The surface we are looking at is mostly helical, with a strand and a loop along its edges. It offers a patch of aromatic and aliphatic side chains interspersed with polar ones, and it belongs to a bacterial SGNH hydrolase-type esterase domain-containing protein. Our binder is a nanobody.

Here is the target, possibly one domain of the full protein: MKKMKKIIIFGDSIAAGLFQGEVAHILDSYLSDALNSLGKTDFTITNLGKKGDSTTSCLERLNQLTKQEKTAEYVVMNVGINDAINQRNNQETYQKNLQQMIQQFRNSHIILVGPSYVDEKIKTQTVPKILIEYGKIAKKVAESMKVDFIDFYHYEKTFEDPSLYLQEDGLHPSKLGYHFLSTLIAQCIQIKEQQ

And here is our starting design: QVQLQESGGGLVQPGGSLRLSCAASGSSSIPVFMGWYRQDPGKGRELVALILSSGFAIYAGSVKGRFTISRDNAKNTVYLEMSSLKPEDTAVYYCNALVARRFSSFEEFWGQGTQVTVSS

In silico complex, binder last:
């Protein structure tokens, strides 16, 4: 065994693995476990998720990184909550910023993760509507730029009670939610590795 | 094409045990999750248990402590060990799986169902 393959996780609080108010990088350990369960033990994970980021602040951070710091075999991107629900960026700006973020990782296999399910009993009706619209933008960007897209919301809805994927704030993933996301990501990587 | 084949259903007395199994064929990848739903006549399907490829499992409250889900990733097979069976557990049990497809998409598949009958 000679060389480890690198995965960068980039984005906001979900990418950072926010759990019970702390940036715990819970997604890193769960993704590593999911890859191990598929027999993939030659990966290292660098988590560059940051609580509170919008696509604008993501781009600012990317512009400060060296070429080496942006070099990886795989990049998992998950960002948009703050663009949408904290009114940081309108839909047009969100689209442009995602395109620029993807361009910064052109030499990596990119997996763009769409918005998560949000608990309608805890959040106002406008929160899920806005996230769905921004999710459609993310999907269109992924299609046009030919990067992989995980429609996380869609797959969470396969479960009878999607609120089990969420913490009590109705927004951030529970342990089950992070396990599910990490498993979806690991499967995408598995498929690419077999090509 | 992915196909799910259940086995192990049948008739059992209250307090008895059964083991259900479900094998996924036609898939080159390990399913993201495999699980079991059940359906009473005239009702919708309800989750019984679900297990991710990592081994992380969840259960409906009504079966916690009585049922155990497990999977064998090498065989793409999920098992449901059912103990302390009650007449309320009588249902058709359906295997369910989420499987990776080409281009990083995922698709949900269902088995044909197996009858579990717990005599009153």
């Amino acid at each position: 065994m000679k060389k480890m393959k690198k995965i960068i996780i980039f984005g906001d609080s979900i990418a950072a693995g926010l759990f019970q108010g702390e940036v715990a990088h819970i997604l890193d350990s769960y993704l590593s476990d999911a890859l191990n369960s598929l027999g993939k033990t030659d990966f290292t994970i660098t988590n560059l998720g940051k609580k509170g980021d919008s696509t604008t602040s993501c781009l600012e951070r990317l512009n400060q990184l060296t070429k080496q710091e942006k070099t990886a075999e795989y990049v998992v991107m998950n960002v948009g909550i703050n663009d949408a629900i904290n009114q940081r960026n309108n839909q047009e700006t969100y689209q442009k910023n995602l395109q620029q973020m993807i361009q910064q990782f052109r030499n990596s296999h990119i997996i763009l993760v769409g918005p998560s399910y949000v608990d309608e009993k805890i959040k106002t009706q406008t929160v899920p509507k806005i996230l769905i619209e921004y999710g459609k933008i993310a999907k269109k960007v992924a299609e046009s730029m030919k990067v992989d897209f995980i429609d996380f919301y869609h797959y969470e809805k396969t479960f009878e009670d999607p609120s089990l994927y969420l913490q009590e704030d109705g927004l951030h993933p529970s342990k089950l939610g992070y396990h599910f996301l990490s498993t979806l990501i690991a499967q995408c990587i598995q498929i690419k590795e077999q090509q | 094409q992915v196909q799910l084949q259940e086995s192990g259903g049948g008739l059992v007395q209250p307090g008895g045990s059964l083991r259900l199994s479900c094998a996924a064929s036609g898939s080159s990848s390990i399913p993201v999750f495999m699980g079991w739903y059940r359906q009473d006549p005239g009702k919708g399907r309800e989750l019984v248990a679900l297990i991710l490829s990592s081994g992380f499992a969840i259960y409906a409250g009504s079966v916690k402590g009585r049922f155990t889900i497990s999977r064998d990733n090498a065989k793409n097979t999920v098992y449901l060990e059912m103990s302390s069976l009650k007449p309320e557990d009588t249902a058709v049990y359906y295997c369910n799986a989420l499987v990776a497809r080409r281009f990083s998409s995922f698709e949900e598949f269902w088995g044909q169902g197996t009858q579990v009958t717990v005599s009153s």

Every structure here is a prediction, and every change in binding is a computer model's judgment of that prediction, with nothing measured. Numbering runs sequentially along each chain, without an antibody scheme.

At the start, the binder's CDR1 loop sets V32 and F33 against target F180. CDR2 covers target F159, L176 and H179, while CDR3 reaches target Y155 and C188. We build each variant on the best design so far, the incumbent, and compare the two.

## Variant 1

We begin with I to P at position 30, F to V at position 56 and S to L at position 104. The combination is predicted to be neutral. Proline preserves the backbone hydrogen bond to target Q187. The smaller valine lets go of target L176, while leucine reaches target I191, so loss and gain may cancel. We keep the starting design.

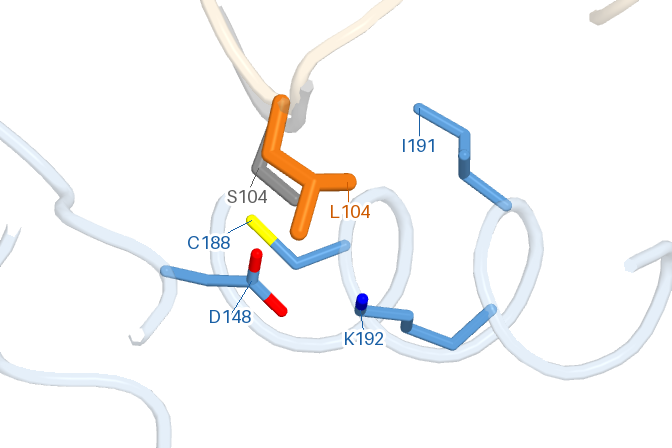
S to L at position 104 beside target D148, C188 and I191, with the old side chain gray, the new one orange and target residues blue. These views use one predicted model apiece and draw its polar contacts as dashes; the text counts only contacts that most of the models share.

## Variant 2

Next come L to Q at position 52 and L to A at position 98, which score far below the incumbent. Both leucines had rested against target F180. The variant cannot be placed reliably, so we can only infer that losing their hydrophobic cover is costly.

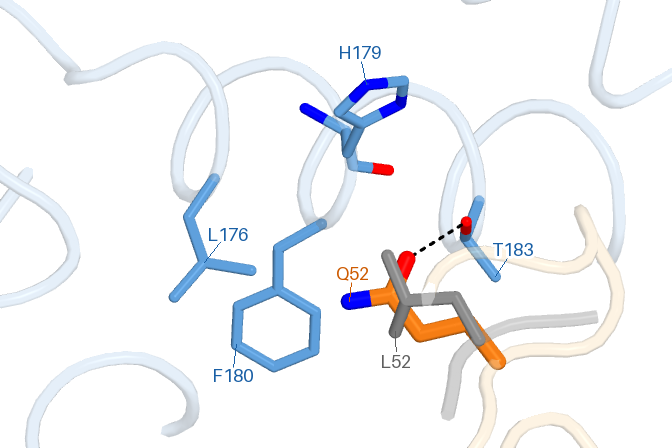
L to Q at position 52, with target L176, H179, F180 and T183.

## Variant 3

Pairing V to Y at position 32 with L to T at position 52 is predicted to be strongly deleterious. Both original residues meet target F180, and again no trustworthy arrangement emerges. Tyrosine may be too bulky, or threonine too short and polar.

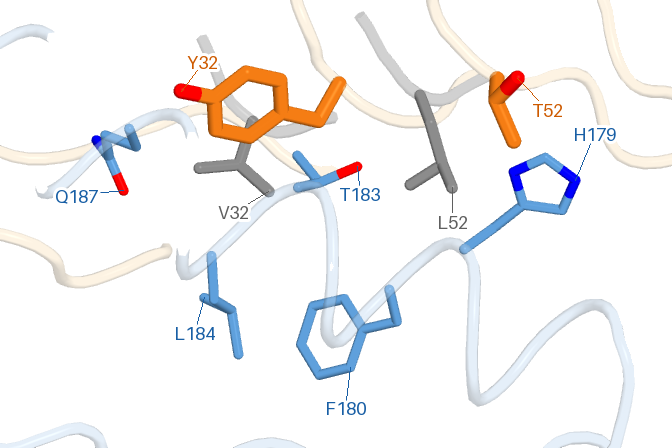
V to Y at position 32 and L to T at position 52, near target F180, T183 and L184.

## Variant 4

With P to Y at position 31 and L to A at position 50, the design scores far below the incumbent. Position 31 only grazes target Q187 either way, but alanine loses leucine's contact with target F159. Binder I30 and V32 also come off target L38 and F180, respectively, and the hydrogen bonding to Q187 rearranges, suggesting a disturbed CDR1.

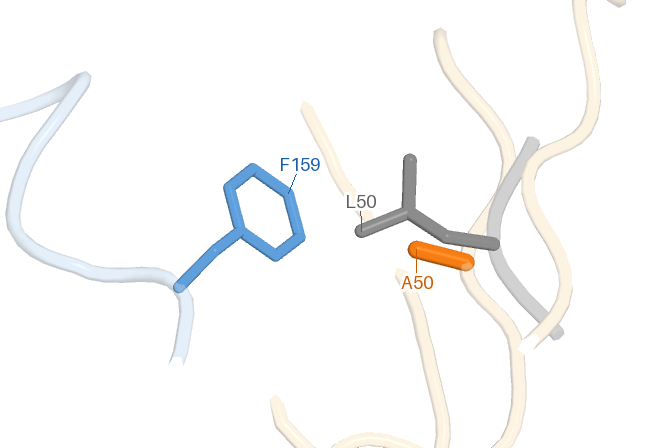
L to A at position 50, beside target F159.

## Variant 5

Now take L to A at position 52 and E to Q at position 108. The pair is predicted to be deleterious. Position 108 stays on the fringe, near target T158. Alanine gives up leucine's packing against target H179 and F180, the likelier cause.

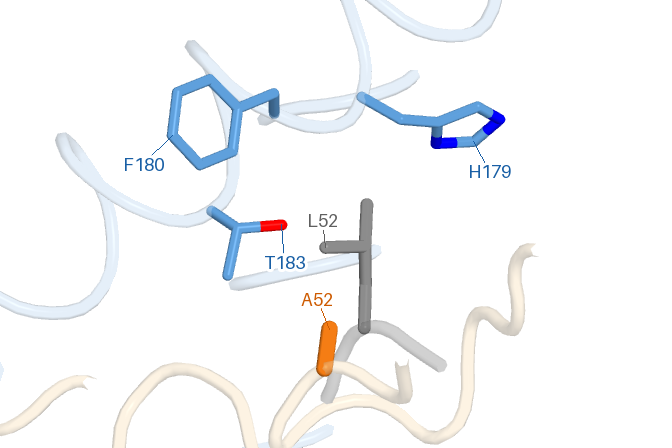
L to A at position 52, with target H179, F180 and T183.

## Variant 6

This variant combines V to Y at position 32, S to H at position 54 and F to M at position 106, and it scores far below the incumbent. Binder V32 and F106 had both leaned on target L184 and Q187. There is no dependable new structure, though a second setback involving Y32 hints at limited room there.

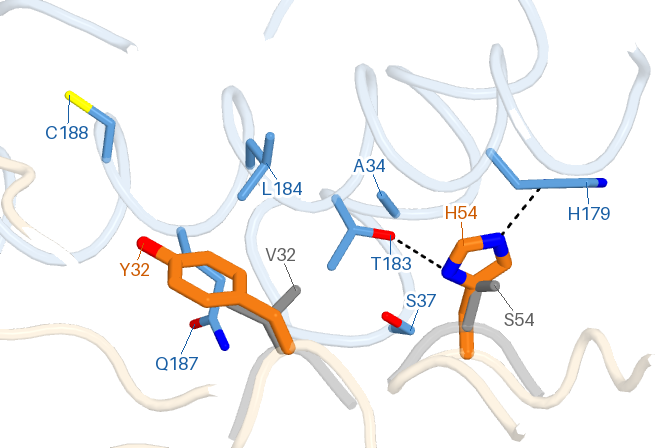
V to Y at position 32 and S to H at position 54, near target H179, T183 and Q187.

## Variant 7

Together, F to T at position 33, S to F at position 54 and F to Q at position 56 are predicted to be strongly deleterious. The new F54 finds target A34, S37 and T183, while Q56 loses target L176. Threonine still meets target F180, but presumably covers it less well than a ring.

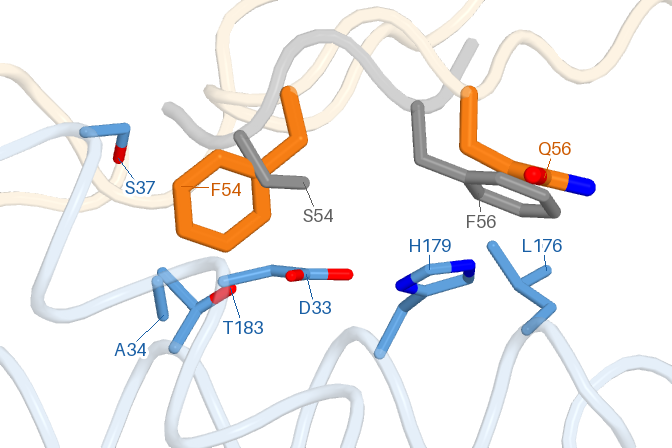
S to F at position 54 and F to Q at position 56, with target A34, S37, L176 and H179.

## Variant 8

What about F to H at position 33, L to Y at position 52 and I to V at position 58? They score below the incumbent. H33 picks up target F159 as V58 releases it, and Y52 exchanges target H179 for L176 and T183. Contact remains extensive, so perhaps the more polar rings suit this greasy patch poorly.

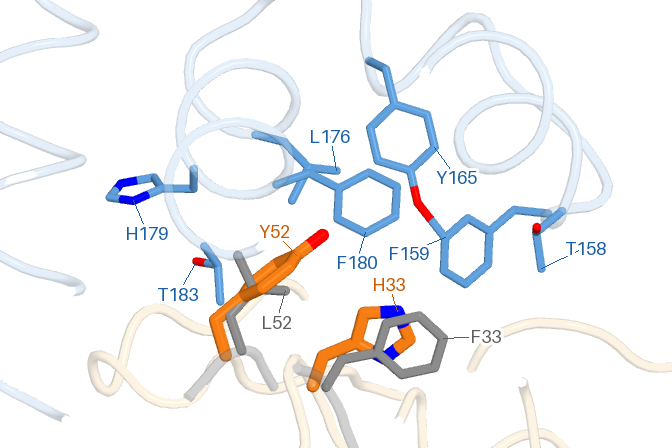
L to Y at position 52 and F to H at position 33, around target F159, L176 and F180.

## Variant 9

We swap S to N at position 54 and S to G at position 104, and the result is predicted to be beneficial. Serine had only brushed target H179, and the longer asparagine hydrogen-bonds to it. Glycine loosens the packing at target D148 and C188, but neighboring binder F103 gains a backbone hydrogen bond with target F149. Glycine may let the loop approach that strand. Both swaps carry forward.

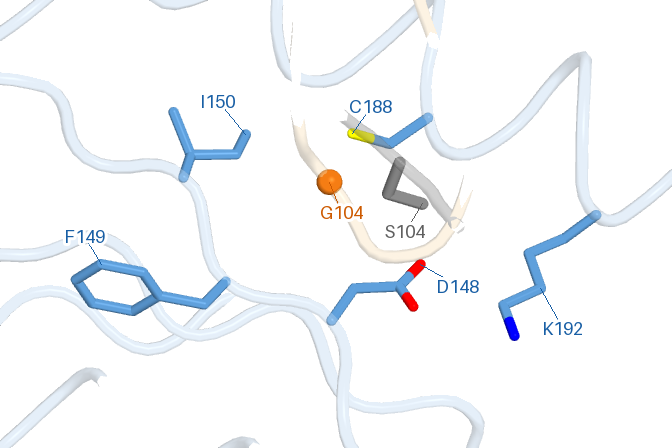
S to G at position 104, with target D148, F149, I150 and C188.

## Variant 10

Here we have S to Q at position 29, F to Y at position 56 and F to K at position 106. This scores above the incumbent. Q29 remains peripheral, while Y56 adds target K175 to L176 and H179.

Lysine leaves target L184, Q187 and C188 to lie along H154 and Y155, hydrogen-bonding to T158 and the H154 backbone. A long hydrocarbon stem with a polar tip plausibly suits that mixed surface. Binder G104 also pairs its backbone with that of target F149. We keep all three swaps, without knowing which matters most.

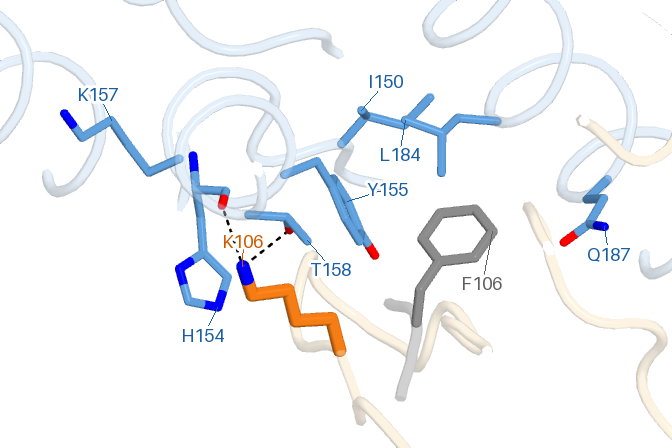
F to K at position 106, with target H154, Y155, T158 and L184.

## Variant 11

The swaps F to M at position 33 and F to G at position 103 are predicted to be neutral. Methionine only skims target F159 and F180, where the ring had packed, and glycine drops the contact with target E143. The contacts don't explain why these losses are tolerated. The incumbent stays.

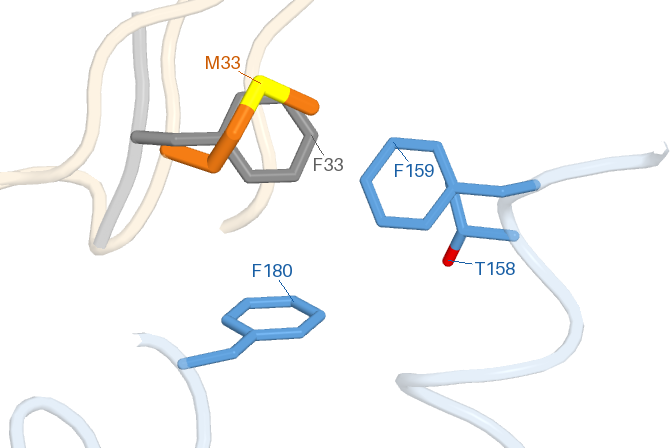
F to M at position 33, with target T158, F159 and F180.

## Variant 12

Making S to F at position 53 and R to P at position 102 gives a design that scores above the incumbent. Where serine hardly reached the target, phenylalanine settles against target L38, T183 and Q187, and binder L52 and N54 join it at T183. The ring may fill unused space. Position 102 has no stable contact before or after, although proline could stiffen CDR3. Both swaps are retained.

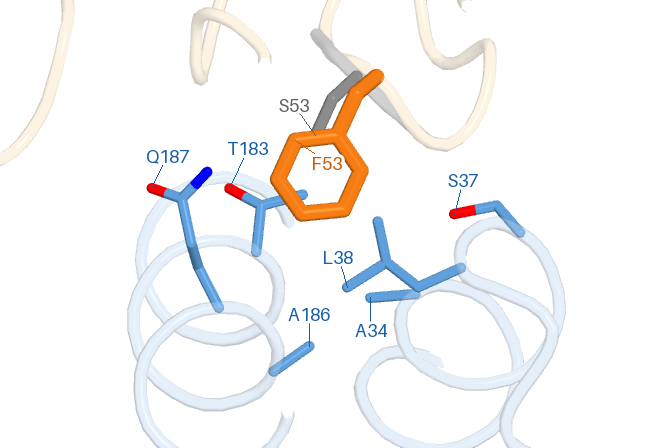
S to F at position 53, with target L38, T183 and Q187.

## Variant 13

L to Q at position 52 returns, now with R to S at position 101, and is predicted to be strongly deleterious. Glutamine hydrogen-bonds to target T183 and the F180 backbone, and S101 gains a backbone hydrogen bond to target Y155. Yet leucine's packing against F180 is gone. Burying an amide means stripping away its water, and the new bonds may not repay that cost.

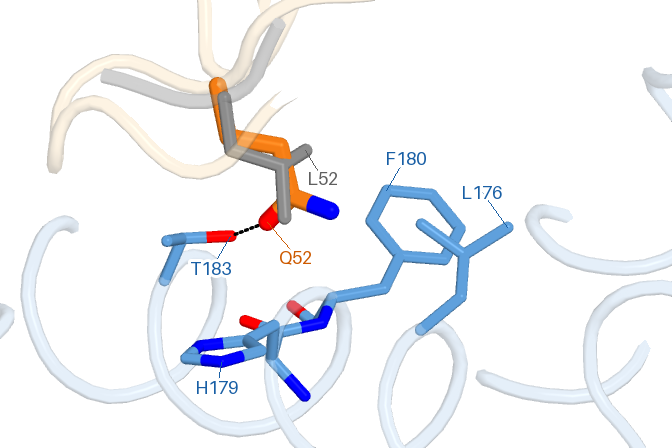
L to Q at position 52, among target H179, F180 and T183.

## Variant 14

Consider I to S at position 30 with F to W at position 53. This scores below the incumbent, although both positions keep their partners. Nearby, binder L52 and N54 lose target T183, and binder L98 loses target Y155. The larger ring may be nudging the interface out of place.

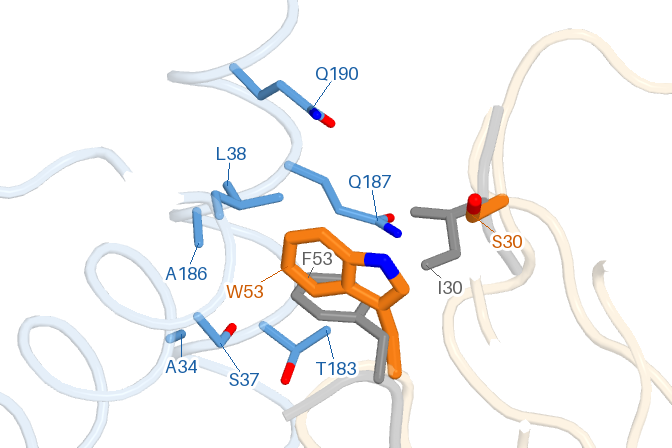
F to W at position 53 and I to S at position 30, near target L38, T183 and Q187.

## Variant 15

For I to N at position 30 and F to M at position 103, the predicted effect is neutral. The hydrogen bond from position 30 to target Q187 survives, as a backbone bond can. Methionine adds target A142 and F149 to E143, while binder L98 loses target Y155, perhaps an even trade. Neither swap is kept.

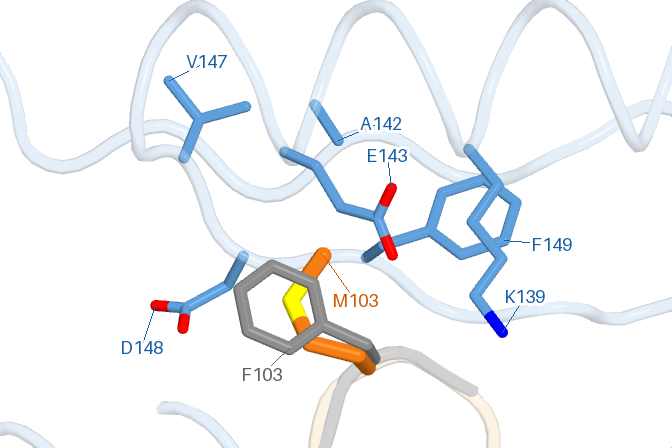
F to M at position 103, with target A142, E143 and F149.

## Variant 16

Swapping F to M at position 53 and G to R at position 104 is predicted to be deleterious. Methionine touches the same residues as the ring, though binder L52 and N54 again slip off target T183. Arginine reaches target E143 but forfeits glycine's backbone bond with target F149, a plausible source of the decline.

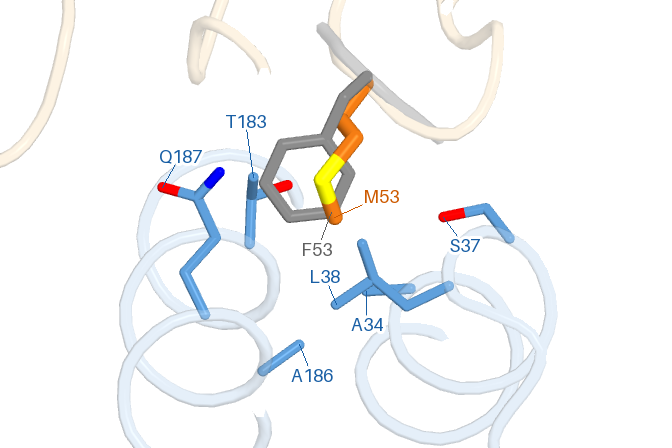
F to M at position 53, with target L38, T183 and Q187.

## Variant 17

Y to S at position 56, F to Y at position 103 and K to R at position 106 together score below the incumbent. Position 103 still meets target E143. Serine loses target K175 and L176, and arginine holds target Y155 and T158 but releases H154. Either loss could account for the result.

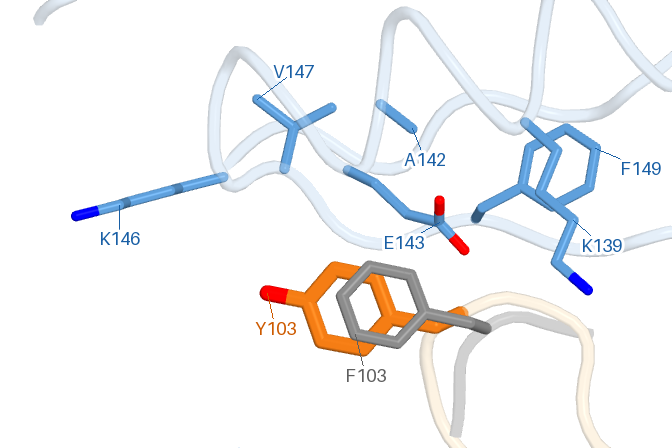
F to Y at position 103, with target A142, E143 and F149.

## Variant 18

We turn to F to G at position 33 and F to L at position 103, a pair predicted to be deleterious. Leucine maintains the contact with target E143. Glycine has no side chain to lay against target T158, F159 and F180, which probably explains the drop.

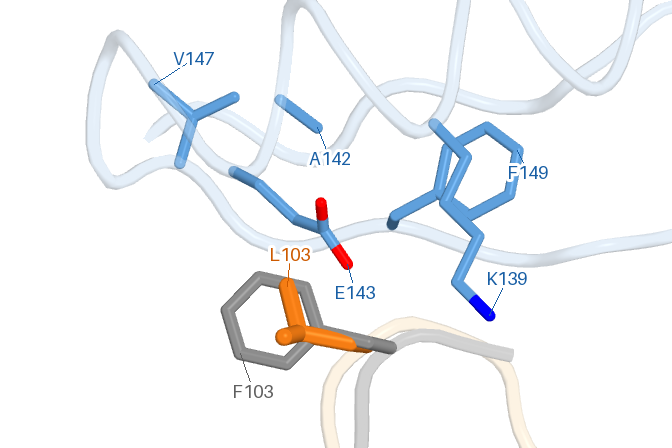
F to L at position 103, with target K139, E143 and F149.

## What this target wants

The best design is variant 12, which scores far above the start and has a confidently predicted interface. It carries Q29, F53, N54, Y56, P102, G104 and K106.

Its sequence is: QVQLQESGGGLVQPGGSLRLSCAASGSSQIPVFMGWYRQDPGKGRELVALILFNGYAIYAGSVKGRFTISRDNAKNTVYLEMSSLKPEDTAVYYCNALVARPFGSKEEFWGQGTQVTVSS

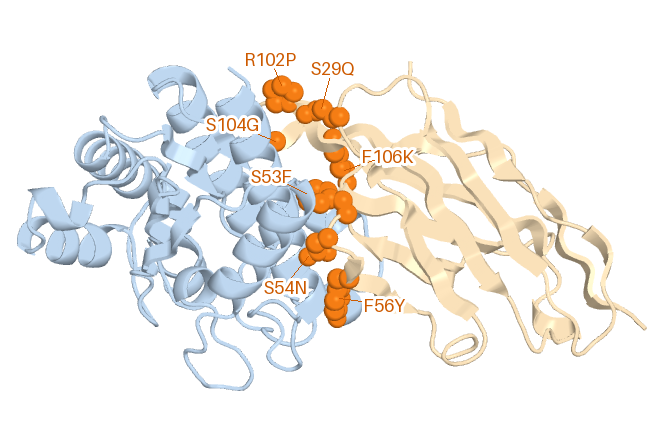
The final complex, with the target pale blue, the binder pale orange and side chains that differ from the start as orange spheres.

Because the swaps always come in groups, our lessons about single positions are inferences. The predictions favor a hydrophobic center over target F159 and F180, supplied by binder V32, F33, L50, L52 and L98. Leucine at 52 has the most consistent support, since every variant replacing it scores lower. Position 33 seems to need a sizable nonpolar side chain, with methionine tolerated.

Around that center, the predictions favor phenylalanine at 53 against target L38 and T183, asparagine at 54 bonding to target H179, and tyrosine at 56 across target K175 and L176. In CDR3, they favor glycine at 104 for backbone pairing with target F149, and lysine at 106 for target H154 and T158. Binder positions 30 and 103 appear more forgiving.

The predictions argue against tyrosine at 32, tryptophan or methionine at 53, and arginine at 104. Above all, they disfavor trimming the central side chains or making them polar, even when new hydrogen bonds appear in return.